An exposed isoleucine on a β-strand sits at the centre of this site, offering a binder both its backbone for pairing and its side chain for burial. The target is a Sua5/YciO/YrdC/YwlC family protein from an unclassified Helicobacter, and the design is a 71-residue minibinder.

Target sequence: MKDLVYLAQTDTTLGLLSQSEVLLNKAKDAPLTKNLLKQFSDFDKARIPKAFKFYVRRASKSSFIVKGSSFRISKDKKFNRFLKFFESGLYSSSANLHKKEFSLEFAKSVADVYVIDERGLSECRASKIYKLSASKIKRVR

Starting binder: QKEPALIMLDAKNPDKILAYFGDTGNIGRKAAPDEEIELDYFGEIFRVRKSDSKEKRAAAARRISELLDAN

The predicted pose of the binder on its target:
């Protein structure tokens, strides 16, 4: 219930997740003001420019930047079983120290809760990233 | 019909299961006390219920944590 750090297999990579952006940044030794990706289990929970709602609804494994804030709508049934408990979504980050290589030992050392399912813990490819404005979409990765 | 199980472990007390999720008809619903949660984890099959003895639940959690540590 309180602000906890979760270690979970997400819809893309193994991630550290929290309701608190500051807590995640602290855990990763990153700037406290760093903007993190927010993940939602449902399209209707994210604020999306009207011109791009159709595109975002149909996208998979894609992250979007709107006014400097990033979000992703997960379509992964396994991850969404966990993510749905968070009506305001969860901030998400890769399971590594800021600007350092992946380390499962580090991720386990900073997490409060391990979220276990049959997929195990593995790395997957990063999502595509798009920057959205009121009328334009730009792929940035 | 079986759905993927989800279990939450306390990182500071890995022999303690915090939550069980196994009901496929209501995504996000916690498992009922008598509902058997089946998890295939690194090829080892775990079957637990919230109503199982504390010792059985702790043993399962410890083994899952060992498998997690070993990758």
């Amino acid at each position: 219930m309180k602000d906890l750090v979760y270690l979970a297999q997400t819809d893309t990579t193994l991630g550290l997740l929290s309701q608190s952006e500051v807590l995640l940044n602290k855990a990763k030794d990153a700037p406290l003001t760093k903007n993190l990706l927010k993940q939602f289990s449902d399209f209707d929970k994210a604020r999306i420019p009207k011109a791009f709602k159709f595109y975002v609804r149909r996208a998979s494994k894609s992250s979007f930047i709107v006014k400097g804030s990033s979000f992703r709508i997960s379509k992964d049934k396994k991850f969404n079983r966990f993510l749905k408990f968070f009506e305001s979504g969860l901030y998400s980050s890769s399971a590594n120290l800021h600007k350092k290589e992946f380390s499962l030992e580090f991720a386990k050392s900073v997490a409060d809760v391990y979220v276990i399912d049959e997929r195990g813990l593995s790395e997957c490819r990063a999502s595509k990233i798009y920057k959205l404005s009121a009328s334009k979409i730009k792929r940035v990765r | 019909q079986k759905e993927p199980a989800l279990i939450m472990l306390d990182a500071k007390n890995p022999d303690k299961i915090l939550a069980y999720f196994g009901d496929t008809g209501n995504i996000g619903r916690k498992a009922a006390p008598d509902e058997e949660i089946e998890l295939d984890y690194f090829g080892e099959i775990f079957r637990v219920r919230k109503s199982d003895s504390k010792e059985k639940r702790a043993a399962a959690a410890r083994r899952i944590s060992e498998l997690l540590d070993a990758n």

All structures here are predicted, and every outcome comes from comparing computed interface scores, with nothing measured.

That isoleucine is target I116. The binder lays its first strand alongside it, with I7, L9 and the loop residue A11 making backbone hydrogen bonds to target I116, Y114 and D112, respectively. Binder L9, Y41 and I64 close around the I116 side chain, while L6 and M8, on the other face of the binder strand, reach target F82. Each variant is built on the best design so far, which I call the parent, and edits always refer to binder positions.

The first variant pairs E3Q with F21Y. In the parent, E3 forms a salt bridge with target R81, and F21, on the second strand, rests against the same arginine. The pair is predicted to be neutral and is not kept. Q3 has no lasting partner on the target, and Y21 lies against target F85 instead. The salt bridge seems dispensable, unless the tyrosine makes up for its loss.

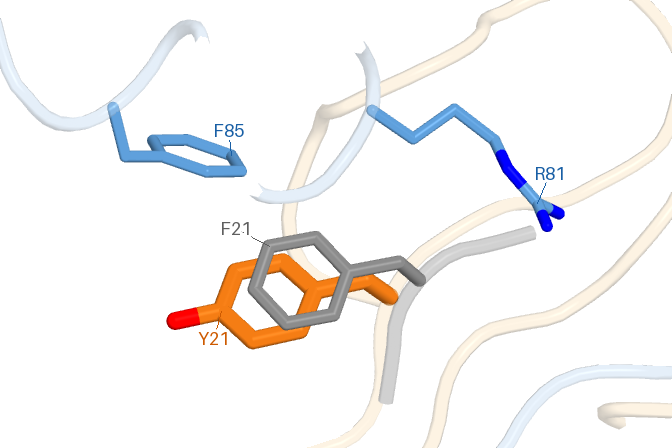
F21Y is shown beside target R81 and F85, with the old side chain in gray, the new one in orange and target residues in blue. Each close-up shows one of several predicted models, with close polar atoms joined by dashes; some don't hold up in repeat predictions, and the text doesn't count them.

L68I changes a leucine on the binder's helix that touches target Y114 and L121. The variant scores about level with the parent, so leucine stays. I68 still reaches target L121 but exchanges Y114 for I116 and K108, with a backbone hydrogen bond to the lysine, and binder M8 picks up target Y6. This looks like an even trade between two similar hydrophobic side chains.

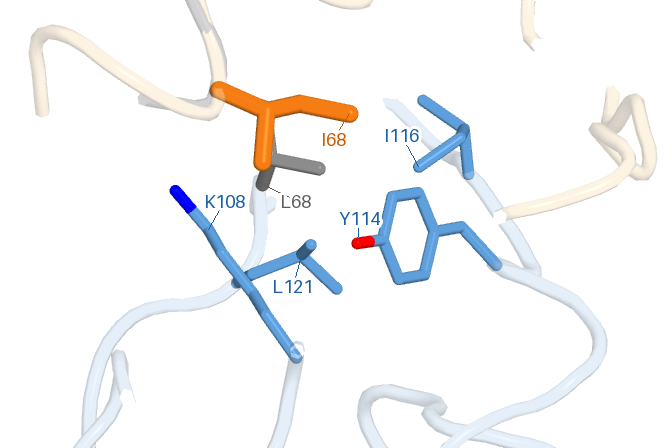
L68I is shown with target K108, Y114, I116 and L121.

Next, D23L and D69N remove two acidic side chains. D23, in a loop, only grazes target R81, whereas D69, on the helix, is salt-bridged to target K108. Predicted affinity is essentially unchanged, and neither edit goes forward. L23 settles against target R81, but N69 hardly reaches K108, and binder L6 loses target F82. The gain may offset the losses, or none of these contacts may matter much.

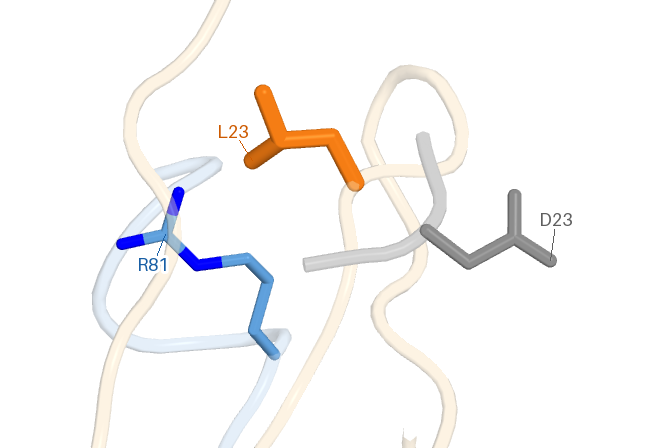
D23L is shown next to target R81.

E3Q returns, now with L39K. E3 is the salt-bridge partner of target R81, and L39, on the third strand, lies against target D117 and E118. This variant scores below the parent and is dropped. The binder can no longer be placed reliably, so there are no new contacts to read. Because E3Q is tolerated alongside F21Y, suspicion falls on the lysine, though this pair cannot establish that.

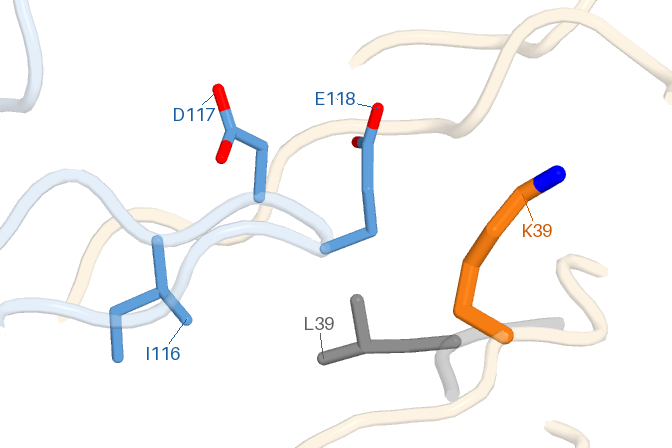
L39K is shown with target I116, D117 and E118.

I7T alters the first-strand residue whose backbone pairs with target I116. The edit is predicted to be deleterious, and the binding geometry becomes uncertain. Threonine could make the same backbone bonds, so the contacts alone do not explain this. My inference is that a smaller, more polar side chain gives the strand less support within the binder.

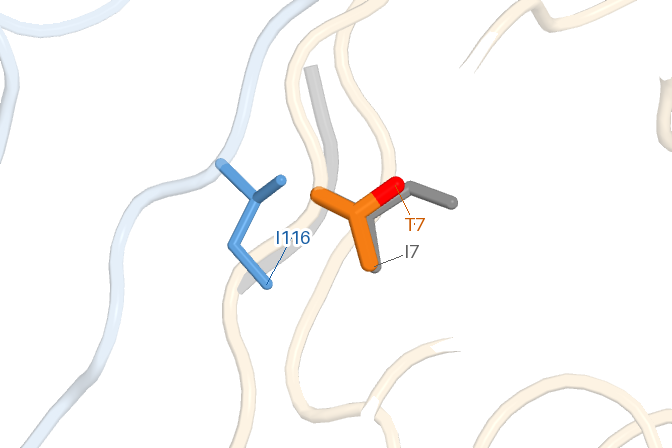
I7T is shown beside target I116.

Just past that strand, A11E replaces an alanine that bonds to the backbone of target D112 and fits against D112 and Y114. Predicted affinity is lower, and no dependable arrangement of the complex emerges. Glutamate would bring both bulk and negative charge up to the target's aspartate, and either could disturb this end of the pairing.

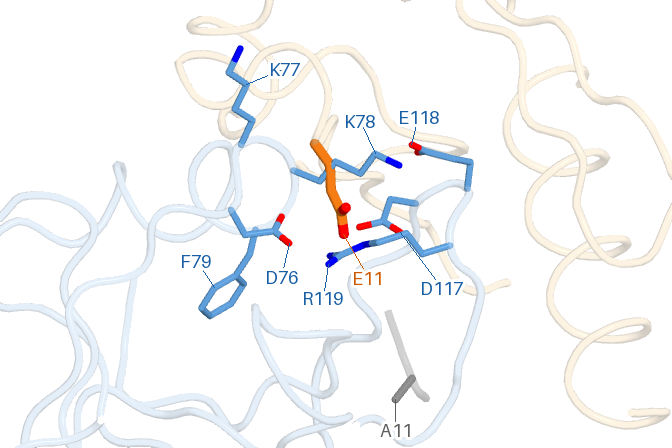
A11E is shown with the variant laid onto the parent's pose, and target D76 to F79 and D117 to R119 drawn.

L39K is then made alone, again replacing the leucine that lies against target D117 and E118. It scores below the parent, with the binder's position unresolved, so the lysine does predicted harm without E3Q. A positive charge beside two acids looks attractive, but the leucine probably supplies nonpolar packing that a flexible, charged side chain cannot replace. The starting design is still the parent.

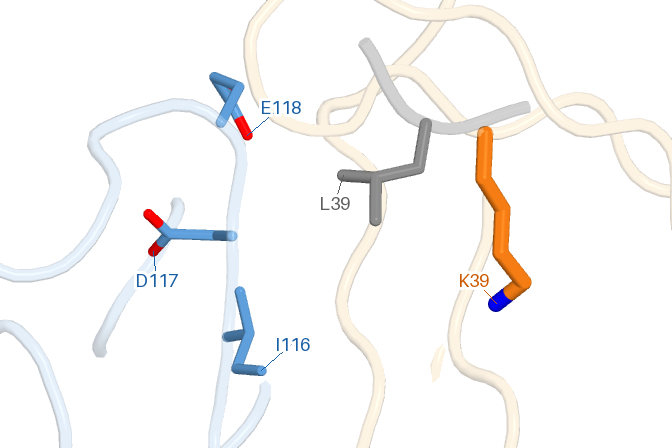
The single edit L39K is shown near target I116, D117 and E118.

S65V changes a serine on the helix that has no consistent contact with the target. Predicted affinity is higher, and this variant becomes the parent. V65 only brushes target K108, while binder Y41 gains a contact with target D117. So little direct contact hardly explains the result, though a nonpolar residue next to I64 may help seat the helix.

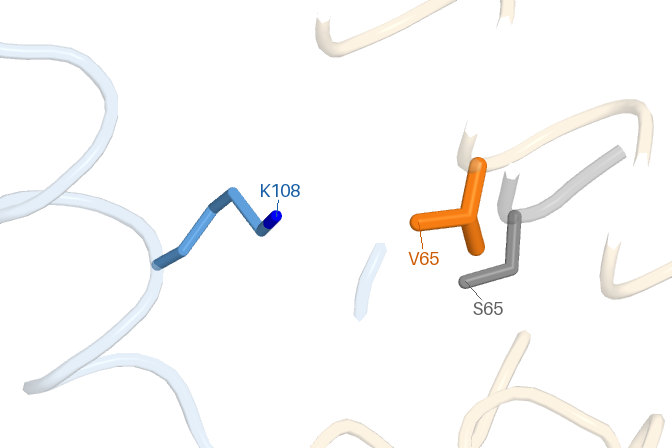
S65V is shown with target K108.

On that background, L9I is combined with D69N. L9 pairs with the backbone of target Y114 and lays its side chain across Y114 and I116, and D69 holds the salt bridge to target K108. The variant scores far below the parent and has no trustworthy binding mode. D69N was part of a neutral pair earlier, which makes L9I the likelier cause without isolating it. Branching next to the backbone may fit poorly between those two target side chains.

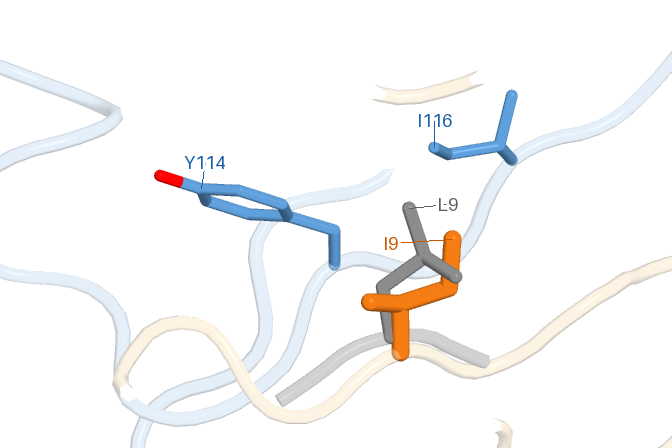
L9I is shown against target Y114 and I116.

L9N and I64E come together. Both original residues cover target I116, L9 from the strand, where it also engages target Y114, and I64 from the helix. The pair is predicted to be strongly deleterious, and the modelled complex is too uncertain to interpret. Surrounding an isoleucine with an amide and a carboxylate would plausibly cost hydrophobic burial, although I cannot divide the effect between them.

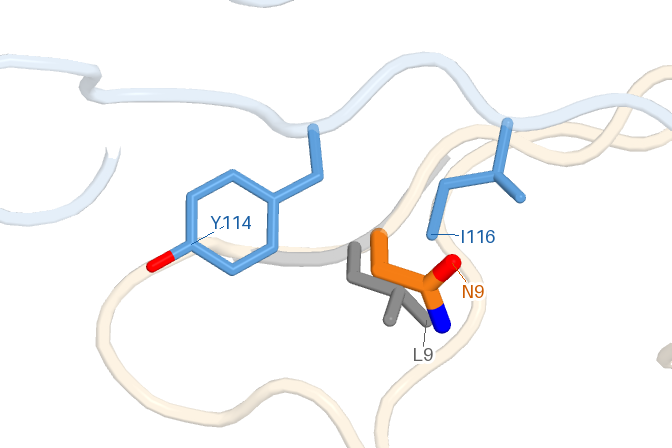
L9N is shown with target Y114 and I116.

Another variant joins M8L to F42Y. M8, on the first strand, contacts target F82 and V113, and F42, in the loop after the third strand, rests on target G120. Predicted affinity is much higher, and both edits are carried forward. L8 keeps the methionine's partners and adds target V115. Y42 hydrogen-bonds to target Q9, pairs backbone to backbone with R119 and lies along R119 to L121. Elsewhere, binder A5 gains target E118 and binder A11 gains target A111 and V113, while binder L6 and L18 let go of target V115 and V113, respectively. Leucine may fill the hydrophobic patch more snugly, and the tyrosine hydroxyl may anchor the loop, but neither edit can be credited alone.

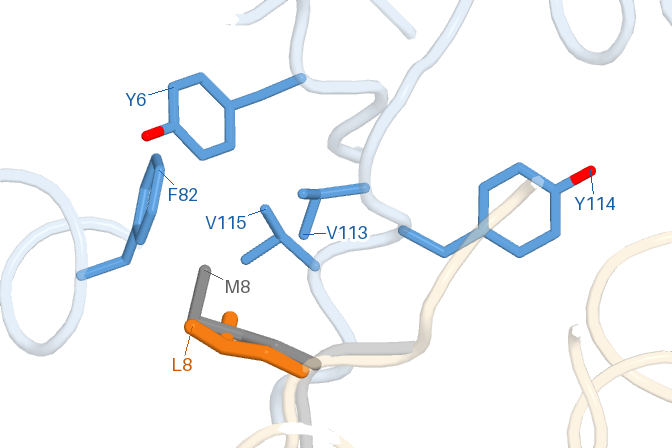
M8L is shown among target Y6, F82, V113, Y114 and V115.

F21L removes a ring that, in this new parent, sits against target F85. The variant scores below the parent and is set aside. L21 contacts target R81 instead, and the recently gained contacts of binder A5 and A11 disappear, although the salt bridge from binder E3 to target R81 returns. Since tyrosine was tolerated here and also reached F85, an aromatic ring seems to suit this helical face of the target.

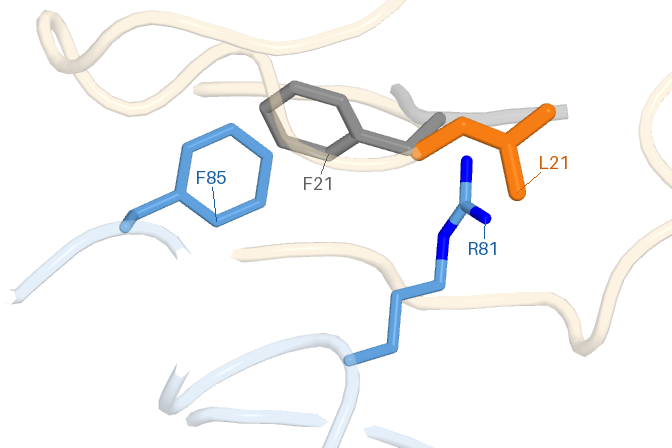
F21L is shown with target R81 and F85.

L9F is tried together with the reversion Y42F. L9 spans target Y114 and I116, and Y42 bonds to target Q9 and the R119 backbone. Predicted affinity is far lower, and the binder finds no well-defined seat. The reversion removes the hydroxyl, but earlier parents docked with F42, so I suspect the ring at position 9 is too bulky. Every replacement of L9 so far accompanies a large drop, though always with a second edit present.

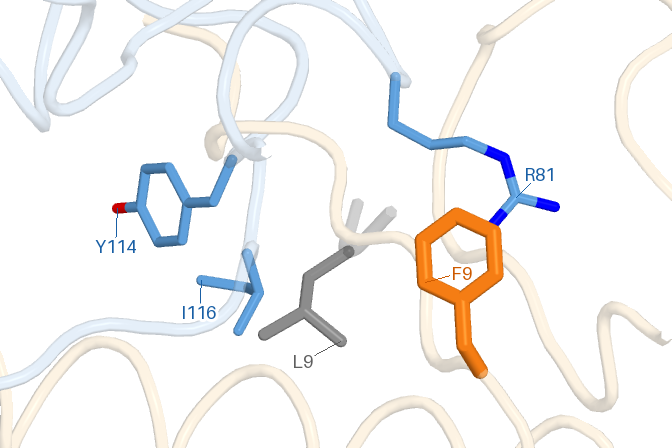
L9F is shown with the variant laid onto the parent's pose, near target R81, Y114 and I116.

Near the N-terminus, P4F replaces a proline that touches target K77 and K78 and makes a backbone hydrogen bond to R81. This edit is predicted to be deleterious. F4 retains that bond and the K77 contact, and leans on target R81 in place of K78. Some contacts appear elsewhere, but binder A5 loses target E118, and binder D40 and Y41 lose target R119. Proline's rigidity may help set the lie of the binder well beyond its own loop.

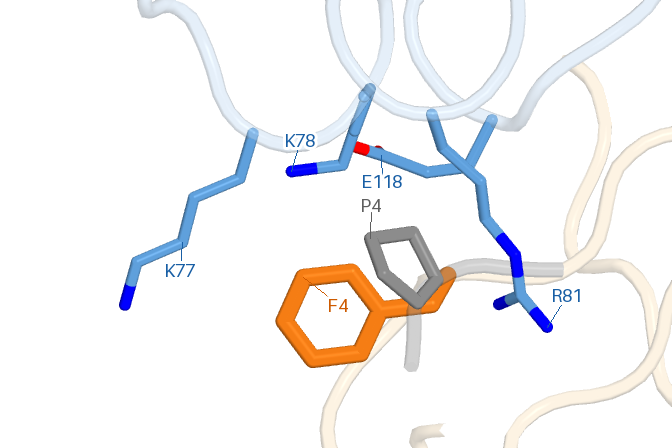
P4F is shown with target K77, K78, R81 and E118.

I7L revisits the residue paired with the backbone of target I116. The variant scores above the parent and takes its place. L7 makes the same backbone bond, while binder L6 gains target F85 and binder L39 shifts from target E118 to I116. The effect is probably indirect. Taken with I7T, it suggests that this position needs a sizeable nonpolar side chain, whose shape adjusts how neighbouring residues meet the target.

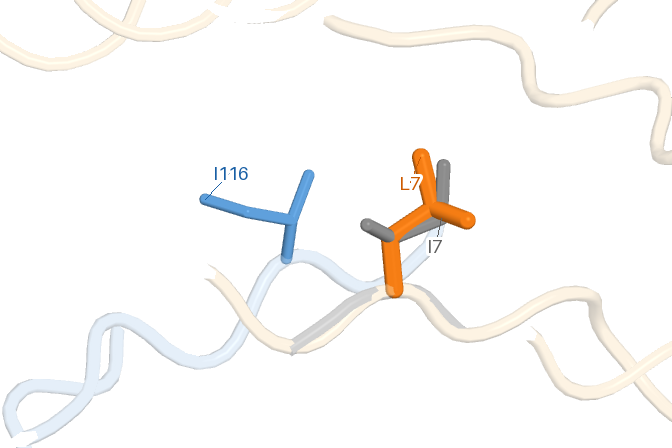
I7L is shown next to target I116.

E38V changes a third-strand glutamate that only skims target E118. Predicted affinity is lower, so the glutamate stays. V38 makes no persistent contact with the target. Binder L6 loses target F85 and D117, and binder I27 loses its backbone bond to target R81, despite gains elsewhere. Removing an acid near another acid might have been expected to help, and the local contacts do not explain why it doesn't.

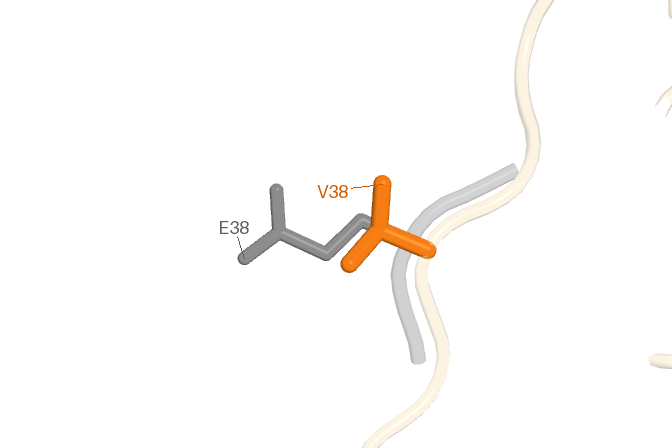
E38V is shown, with no target residue close enough to be drawn.

On the second strand, L18K replaces a leucine in marginal contact with target V113. It scores below the parent. K18 actually makes fuller contact with V113, but binder A11 loses target A111 and V113, and binder L6 loses target F85. A charge at the rim of this nonpolar patch may unsettle the packing around it.

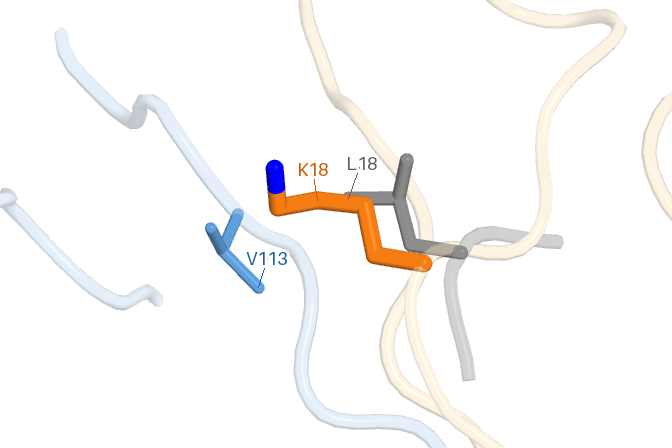
L18K is shown beside target V113.

K12P changes a loop lysine that hydrogen-bonds to the backbone of target S109 and A111. The edit is predicted to be strongly deleterious. P12 has no stable contact with the target, and the binder adopts a different pose. Proline cannot donate those hydrogen bonds, and its restricted backbone may also distort neighbouring binder A11, where the strand pairing ends.

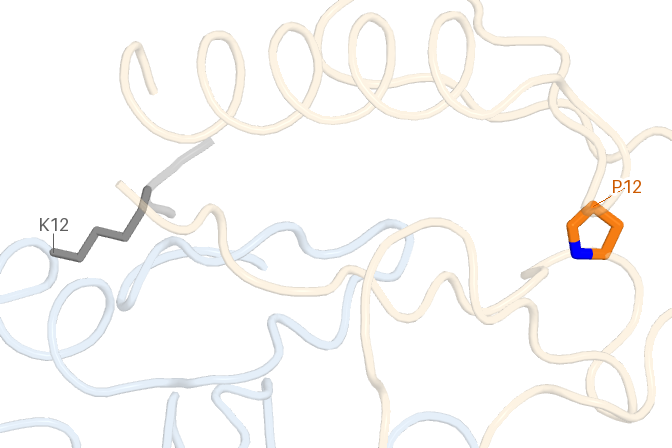
K12P is shown with the old binder laid onto the new pose and no target residue close enough to be drawn.

The best design overall carries I7L, M8L, F42Y and S65V. It scores far above the starting design, and its interface is predicted with confidence. In this model binder V65 has come to rest against target Y114, alongside binder L68.

Final binder: QKEPALLLLDAKNPDKILAYFGDTGNIGRKAAPDEEIELDYYGEIFRVRKSDSKEKRAAAARRIVELLDAN

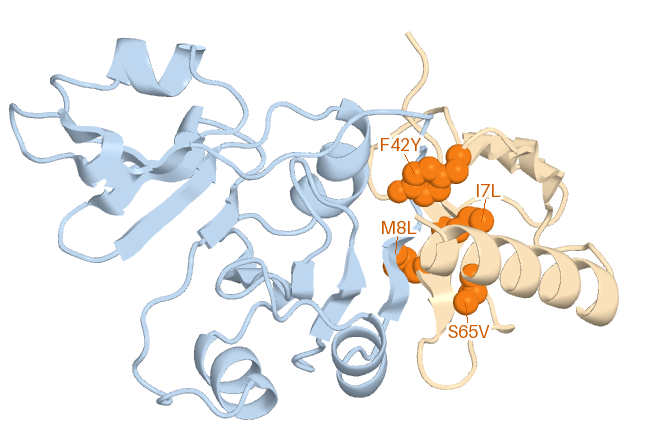
The whole final complex is shown with the target in pale blue, the binder in pale orange and the side chains that differ from the start as orange spheres.

For this target, the predictions favor a binder strand that pairs with the backbone of target D112, Y114 and I116 and has hydrophobic side chains on both faces. That means leucine at binder position 7, leucine at 8 against target F82, V113 and V115, and leucine at 9 across target Y114 and I116. Binder L39, Y41 and I64 complete the cover over I116, and nonpolar residues at binder positions 65 and 68 lie over Y114.

At one end of the pairing, the favored binder has a small alanine at 11 and a lysine at 12 that bonds to the target backbone. At the other, it has a tyrosine at 42 reaching target Q9 and R119, a predicted gain seen only together with L8. Toward the target's helix, proline at binder position 4 and an aromatic ring at 21 are preferred, while the salt bridges from binder E3 and D69 appear less important.

The predictions disfavor threonine at binder position 7, glutamate at 11, proline at 12, lysine at 18 or 39, and valine at 38. With less certainty, because the edits came in pairs, they also argue against reshaping binder L9 or bringing polar side chains around target I116.